# Designing a minibinder for a SocA-like Panacea domain

The target, an antitoxin SocA-like Panacea domain-containing protein from unclassified Candidatus Bathyarchaeota: MAENLDLALLLAVFSAERGIRIEGRTRIQKLVCLLQYADGIPFSFSFKPYYYGPFSDDLSDSINSLVGMRLIRETVTPTLYRSYRYDYELTEEGRRLLGRMEAQNEELTGRISRRVREYDDYNTSVLVRMAKEISGIPSIRG

The starting binder, 68 residues long: MKRSLEEIEAQRRGALSSGAKDLAAAYARLIERYKRNGTLTDEEFAELESAYREWVQREQERLLGLLQ

This is the structural model for those sequences.
Amino acid sequence: MAENLDLALLLAVFSAERGIRIEGRTRIQKLVCLLQYADGIPFSFSFKPYYYGPFSDDLSDSINSLVGMRLIRETVTPTLYRSYRYDYELTEEGRRLLGRMEAQNEELTGRISRRVREYDDYNTSVLVRMAKEISGIPSIRG
Amino acid sequence: MKRSLEEIEAQRRGALSSGAKDLAAAYARLIERYKRNGTLTDEEFAELESAYREWVQREQERLLGLLQ
């Protein structure tokens, strides 16, 4: 069970994200996996093997909590062949809370935003490979 | 303004995911009324908004406290 520090840390991840497409759910999962395992950010998510590398149901629940609190906005757009694109962005309320969080703990929130900006240069498939390698958690293909 | 059923359902999921069981139950009750009646009354939307503000206020203060 997360001590809800996870929610506060997770909100800071969105400070650097501009938009998340279909790969957004996968991308968020890998981003947080790297922050937790490679960068020492004190998330407490439990990651397990999944089709596209490490995956955490707890993280998905935390994203749902942020959406429900209207701190981030989820936009679902249909794509070709019965698939959907999920995009996430900070709301004005989310931006305001993040600003207060940054004032309370600039060191931790700044570490998160700087690392996320560096990861922003990699496409999602690269992040999947990095997450698998750093965490030691494999993909499941059947 | 008034929230769509889809928004209310998302907020129920969020409340449940955050461990706010009483709030999630309140949302579930209002979702059932919405499905039965096709909408909510103004009083029911106000109840929903009040519950939401209470939840968010508590959570925001808790999150800020954790980062100190």
């Amino acid at each position: 069970m997360a001590e809800n520090l996870d929610l506060a840390l997770l909100l800071a991840v969105f400070s650097a994200e501009r938009g998340i497409r279909i790969e957004g759910r996968t991308r968020i999962q890998k981003l947080v996996c790297l922050l937790q395992y490679a960068d020492g950010i004190p998330f407490s998510f439990s990651f397990k093997p999944y089709y596209y590398g490490p995956f955490s149901d707890d993280l998905s629940d935390s994203i749902n909590s942020l959406v429900g609190m209207r701190l981030i906005r989820e936009t679902v757009t249909p794509t070709l062949y019965r698939s959907y694109r999920y995009d996430y962005e900070l709301t004005e309320e989310g931006r305001r809370l993040l600003g207060r969080m940054e004032a309370q703990n600039e060191e931790l929130t700044g570490r998160i935003s700087r690392r996320v900006r560096e990861y922003d240069d990699y496409n999602t498939s690269v992040l999947v490979r990095m997450a698998k390698e750093i965490s030691g958690i494999p993909s499941i293909r059947g | 303004m008034k929230r769509s059923l889809e928004e209310i359902e998302a907020q129920r999921r969020g409340a449940l995911s955050s461990g706010a069981k009483d709030l999630a139950a309140a949302y579930a009750r209002l979702i059932e009324r919405y499905k039965r009646n096709g909408t909510l009354t103004d009083e029911e939307f106000a109840e929903l908004e009040s519950a939401y503000r209470e939840w968010v206020q508590r959570e925001q203060e808790r999150l800020l406290g954790l980062l100190q």

The binder's first helix lies along target D61 to G68. Its third helix runs from target M69 and R70 across a surface that includes target L7, A8, L97 and M101. The structures and binding outcomes here are all computational predictions rather than measurements.

## 1. R3→F

Problem: Binder R3, in a loop, rests against target R70, positive charge beside positive charge. What does phenylalanine do here?

Solution: By the model, the design is more likely to bind, and it becomes the running best. F3 still lies against target R70, probably offering it an aromatic face without the repulsion.

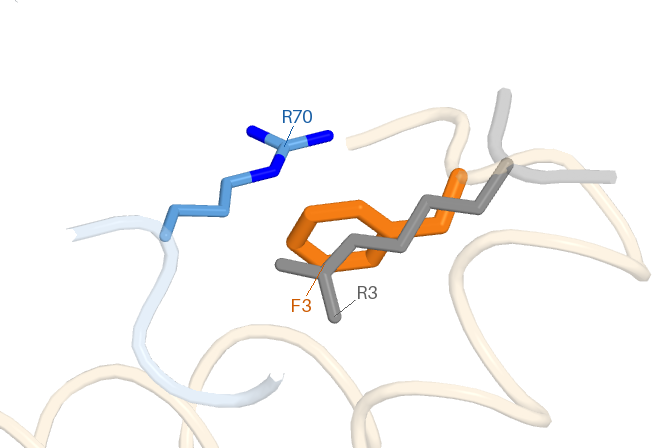
R3→F beside target R70, with the old side chain gray, the new one orange and target residues blue. Only one of the repeated predictions is pictured each time, with dashes for its possible hydrogen bonds; the text follows the consensus of the predictions, so the two can differ.

## 2. Y52→F, V56→S, L63→H

Problem: In helix 3, binder Y52 touches target M69 and R70 and hydrogen-bonds to the M69 backbone. Binder V56 meets target M69, and binder L63 meets target L7 and A8. What follows from swapping all three?

Solution: Binding becomes far less likely in the model, and the running best stands. The binder cannot be placed reliably, so its new contacts are unknown and no single swap can be blamed.

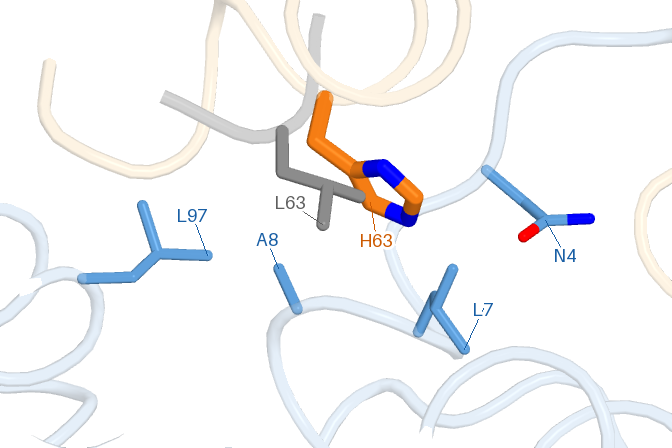
L63→H near target L7 and A8, with the variant overlaid on the earlier design's pose.

## 3. F3→D, S17→L

Problem: Binder F3 touches target R70, and binder S17, in helix 1, touches target D61. How do an acid and a leucine fare?

Solution: The model rates this design less likely to bind, so it is dropped. D3 forms a salt bridge with target R70, but binder E7 loses its own, and L17 only grazes target D61 and S65. The new bridge may merely replace the old, or leucine may suit this polar patch poorly.

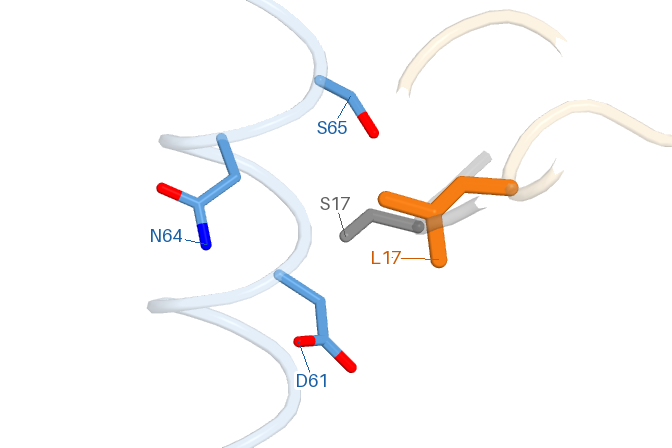
S17→L near target D61, N64 and S65.

## 4. A10→Q

Problem: Binder A10, in helix 1, scarcely reaches target V67 and G68. What does a longer side chain change?

Solution: Modelled binding becomes more likely, giving a new running best. Q10 settles against target V67, apparently spanning a gap that alanine leaves open. Binder R13 also meets target N64, and binder S18 hydrogen-bonds to target S65.

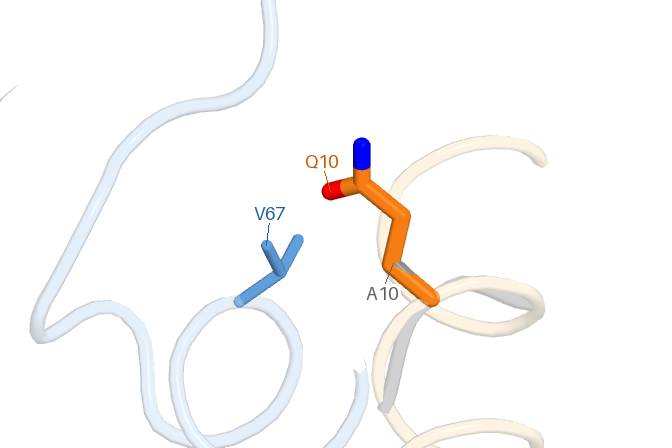
A10→Q beside target V67.

## 5. R13→Q, G14→N

Problem: Binder R13 leans on target N64, while binder G14 skims target N64, S65 and G68. What happens with amides at both positions?

Solution: The design is far less likely to bind, by the model, and is discarded. Q13 makes no lasting contact, N14 only brushes target G68, and binder Q10 and S17 lose their partners. A side chain at 14 may push helix 1 away, though losing the arginine could also matter.

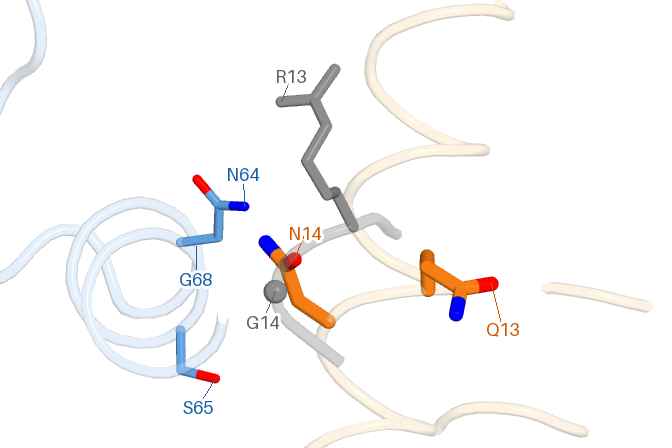
G14→N and R13→Q near target N64, S65 and G68.

## 6. S4→T, Y52→H

Problem: Binder S4, in a loop, has no regular target partner. Binder Y52 lies on target M69 and R70 and bonds to the M69 backbone. What do threonine and histidine bring?

Solution: The model finds the design more likely to bind, and both swaps join the running best. T4 stays off the target, while H52 keeps touching target M69 and R70. Binder E7 trades its salt bridge with target R70 for a backbone hydrogen bond. The smaller ring may fit better, but these contacts do not clearly explain the gain.

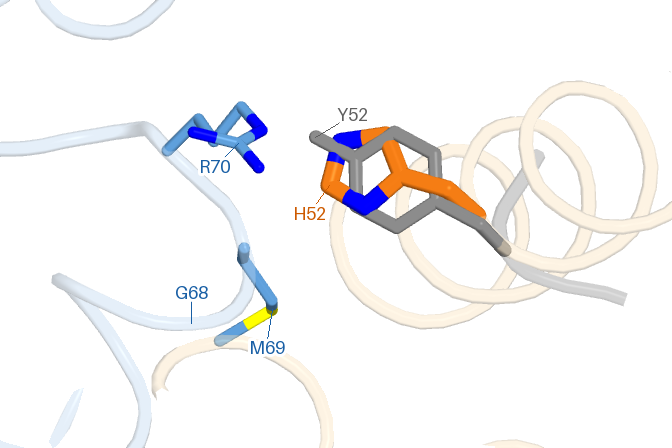
Y52→H near target G68, M69 and R70.

## 7. L63→H, L66→F

Problem: Binder L63 sits on target L7 and A8, and binder L66 on target E3 and L5. How do rings compare with these leucines?

Solution: Predicted binding is far less likely, and neither swap is kept. H63 retains target L7 but loses A8. F66 keeps the old partners and adds a backbone hydrogen bond to target Q104, while binder L64 leaves target M101. Either ring could be disturbing the seating of helix 3.

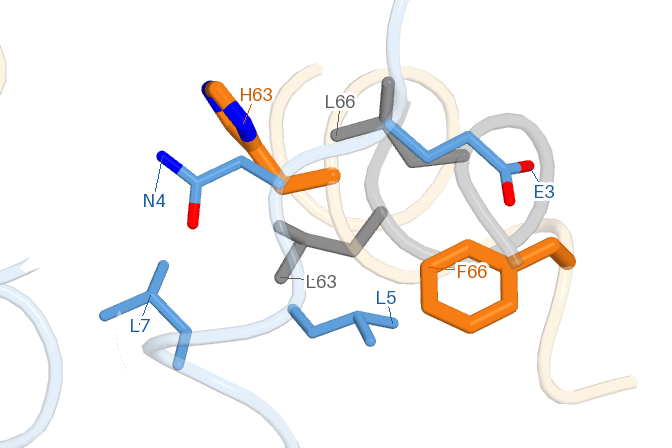
L66→F and L63→H near target E3, L5 and L7, with the old binder overlaid on the new pose.

## 8. L63→H

Problem: Binder L63 contacts target L7 and A8. What does histidine do on its own?

Solution: This swap alone leaves the binder far less likely to bind in the model, so leucine stays. H63 still touches both target residues, which suggests the trouble is chemical: burying a polar ring against nonpolar side chains is costly. That could account for much of the loss in designs 2 and 7.

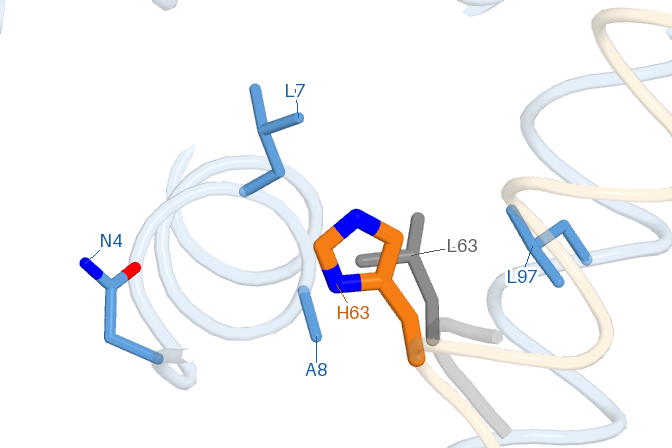
L63→H near target N4, L7, A8 and L97.

## 9. Q11→M, S17→A, T39→D

Problem: Binder Q11 lightly brushes target G68 and R70, binder S17 touches target D61, and binder T39 sits in a loop without a target partner. What do these swaps do together?

Solution: They make binding more likely, by the model, and all enter the running best. Each position keeps its previous contacts or lack of them, though binder E7 regains its salt bridge with target R70. Methionine and alanine may steady helix 1, but no swap can be credited separately.

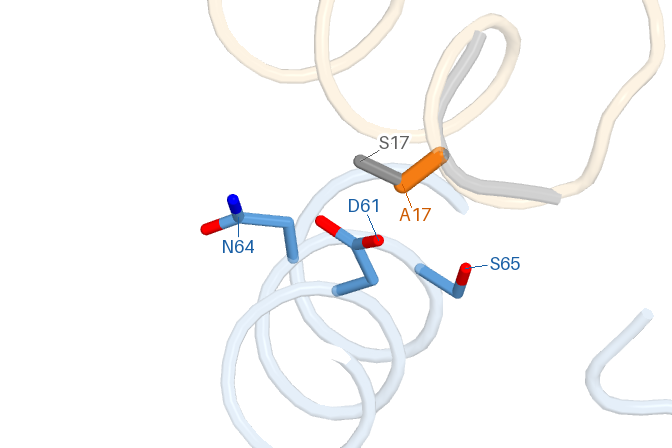
S17→A near target D61, N64 and S65.

## 10. G14→W

Problem: Binder G14 passes close to target N64, S65 and G68, hardly touching them. What does tryptophan do in that space?

Solution: The model judges binding far less likely, and glycine remains. W14 contacts all those residues, but binder F3 and E7 lose target R70, and binder Q10 loses target V67. The ring probably wedges helix 1 out of place, in keeping with the asparagine in design 5.

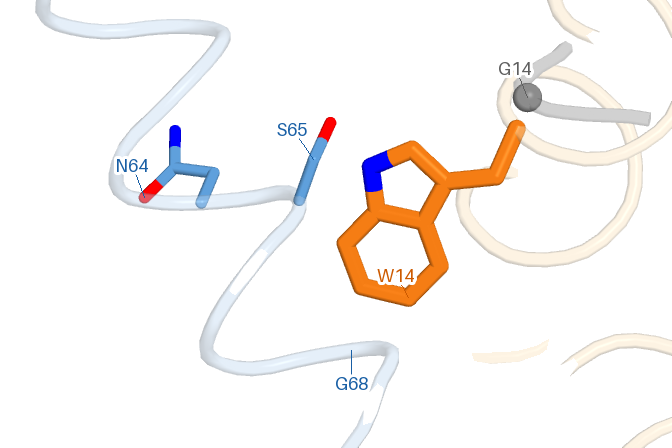
G14→W near target N64, S65 and G68, with the old binder overlaid on the new pose.

## 11. L64→E

Problem: Binder L64, in helix 3, nestles among target L97, R100, M101 and Q104. What if it becomes an acid?

Solution: The design is about as likely to bind, by the model, and the running best holds. E64 keeps only target R100, now with a salt bridge. That attraction plausibly offsets the lost nonpolar contact.

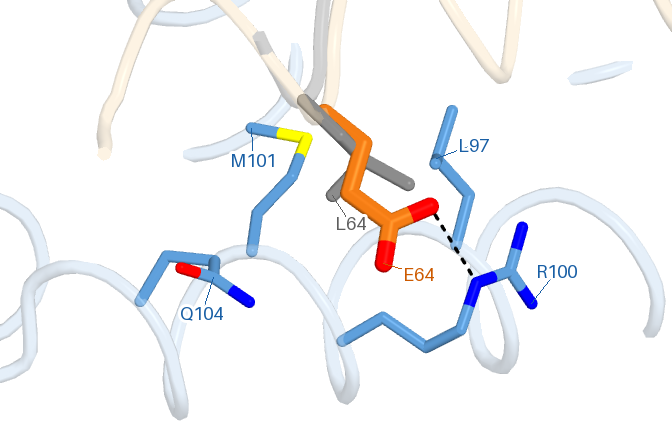
L64→E near target L97, R100, M101 and Q104.

## 12. R53→E, Q60→M

Problem: Binder R53 has no consistent target contact. Binder Q60 hydrogen-bonds to target E93 and touches target L97. What comes of swapping both?

Solution: The predicted chance of binding hardly moves, and neither swap is adopted. E53 stays clear of the target, while M60 keeps target L97 without the hydrogen bond. That bond seems dispensable.

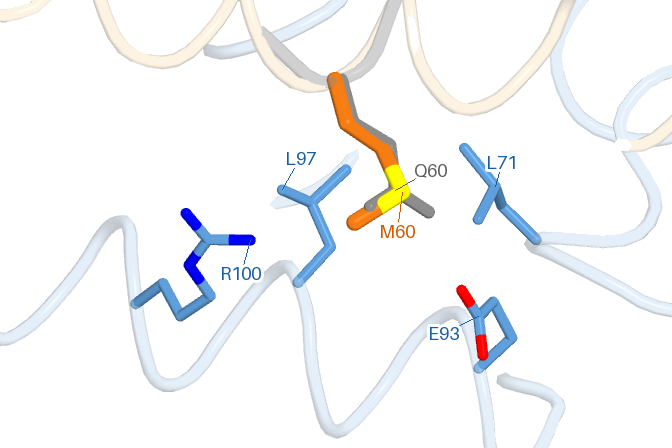
Q60→M near target L71, E93, L97 and R100.

## 13. I31→V

Problem: Binder I31, in helix 2, makes no sustained target contact. What does trimming it do?

Solution: The model sees binding as about equally likely, so I31 stays. V31 is also away from the interface, and the fold presumably tolerates one fewer carbon.

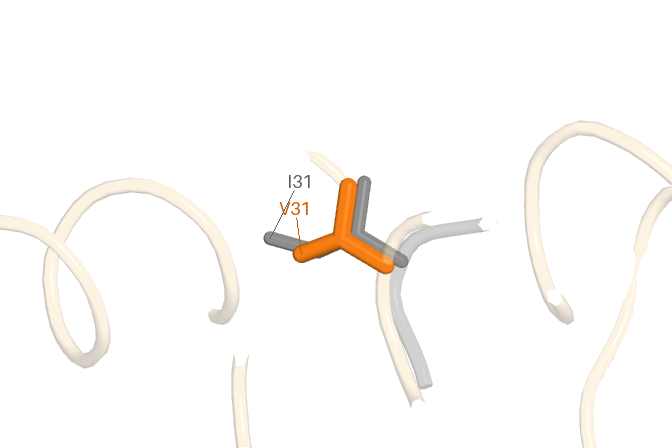
I31→V, with no target residue near enough to draw.

## 14. Q68→L

Problem: Binder Q68, at the chain's end, touches target Q104. How does leucine compare?

Solution: The design is about as likely to bind as before in the model, and glutamine is retained. L68 touches the same residue, suggesting that this contact does not need an amide.

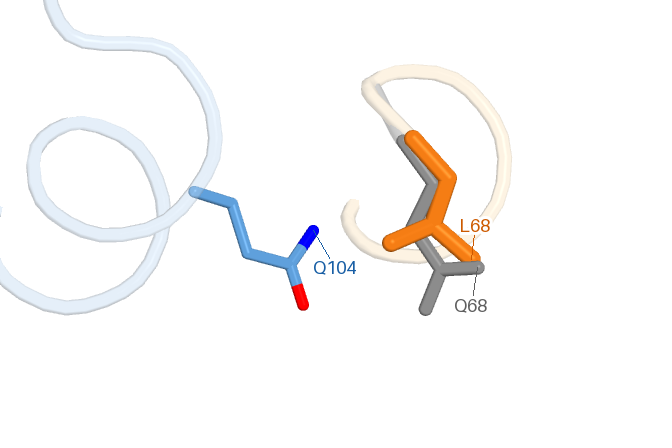
Q68→L beside target Q104.

## 15. L64→F

Problem: Binder L64 contacts target L97, R100, M101 and Q104. What does a larger nonpolar side chain do?

Solution: By the model, binding is less likely, and the swap is rejected. F64 keeps target R100 and Q104 but loses L97 and M101, and binder L67 loses its backbone hydrogen bond to target N105. The rigid ring probably fits poorly and, unlike glutamate, offers no salt bridge in return.

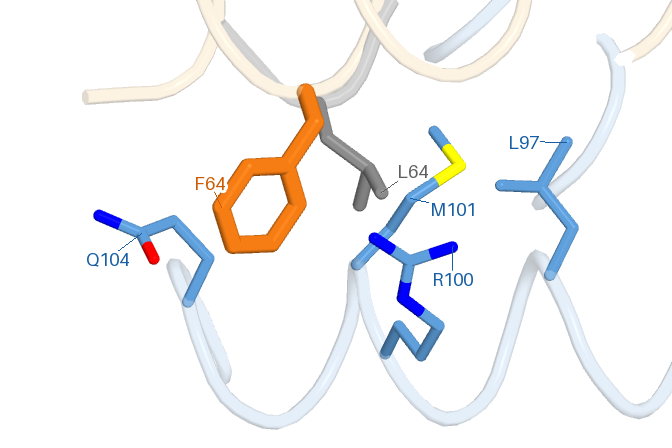
L64→F near target L97, R100, M101 and Q104.

## 16. L67→I

Problem: Binder L67 lies against target A8 and M101, with a backbone hydrogen bond to target N105. What changes with its isomer?

Solution: Binding stays about as likely in the model, leaving the running best in place. I67 preserves these contacts, so similar size and nonpolar character appear sufficient.

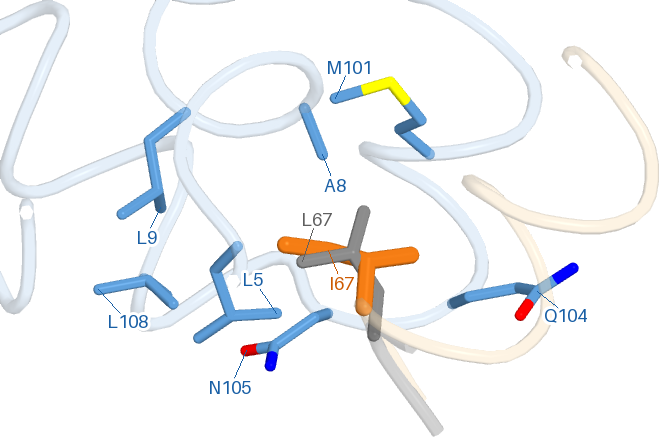
L67→I near target A8, M101 and N105.

## 17. A17→Y, S18→Y, L67→S

Problem: Binder A17 touches target D61, binder S18 hydrogen-bonds to target S65, and binder L67 rests on target A8 and M101. What do two tyrosines and a serine do?

Solution: The design comes out less likely to bind, by the model, and is set aside. Y17 adds target N64, and Y18 reaches target L7 and M69. S67 hydrogen-bonds to target Q104 but gives up A8 and M101. Either that lost nonpolar contact or crowding by the tyrosines could be responsible.

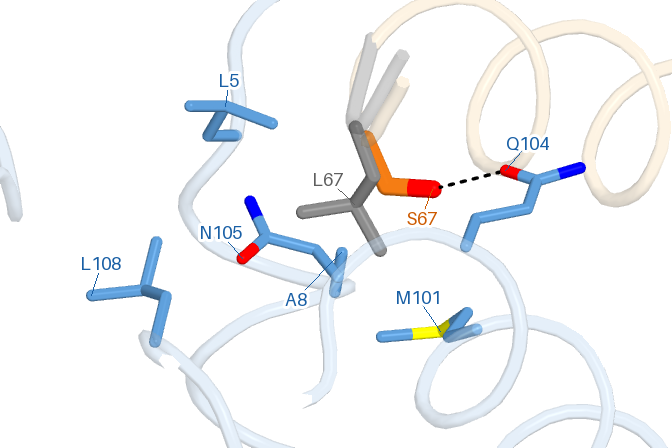
L67→S near target A8, M101, Q104 and N105.

## 18. L23→Y, Q60→M

Problem: Binder L23, in helix 2, has no steady target partner, while binder Q60 bonds to target E93 and touches target L97. What does this pairing yield?

Solution: The modelled likelihood of binding is essentially unchanged, and the running best stands. Y23 stays off the target, and M60 again keeps only target L97, consistent with design 12.

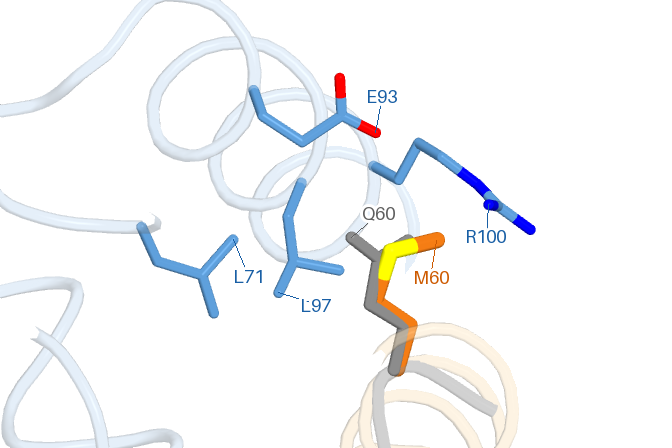
Q60→M near target L71, E93, L97 and R100.

## What this target wants

The best overall is design 9, carrying R3→F, S4→T, A10→Q, Q11→M, S17→A, T39→D and Y52→H: MKFTLEEIEQMRRGALASGAKDLAAAYARLIERYKRNGDLTDEEFAELESAHREWVQREQERLLGLLQ

The model places it confidently and finds it far more likely to bind than the starting binder.

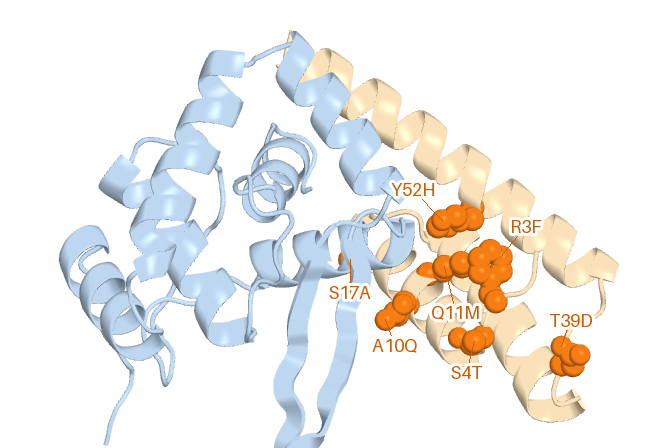
The final complex, with the target pale blue, the binder pale orange and the changed side chains as orange spheres.

Along helix 3, the predictions favor leucine at binder 63 against target L7 and A8, and leucine or isoleucine at 67 against target A8 and M101. Binder 64 accepts leucine, or glutamate paired with target R100, while 60 and 68 tolerate polar or nonpolar side chains. Binder H52, W55, V56 and E59 gather around target M69, with H52 bonding to its backbone in the final model, though none is tested alone.

Near the binder's start, the predictions favor phenylalanine over arginine at 3, beside the target R70 that binder E7 also pairs with. They favor glutamine at 10 to reach target V67, and glycine at 14. Small residues at 17 and 18 look preferable, although the evidence comes from combined swaps.

The swaps to avoid, by the model, are histidine at binder 63, phenylalanine at 64 and bulk at 14, where a new contact can cost the neighboring residues theirs.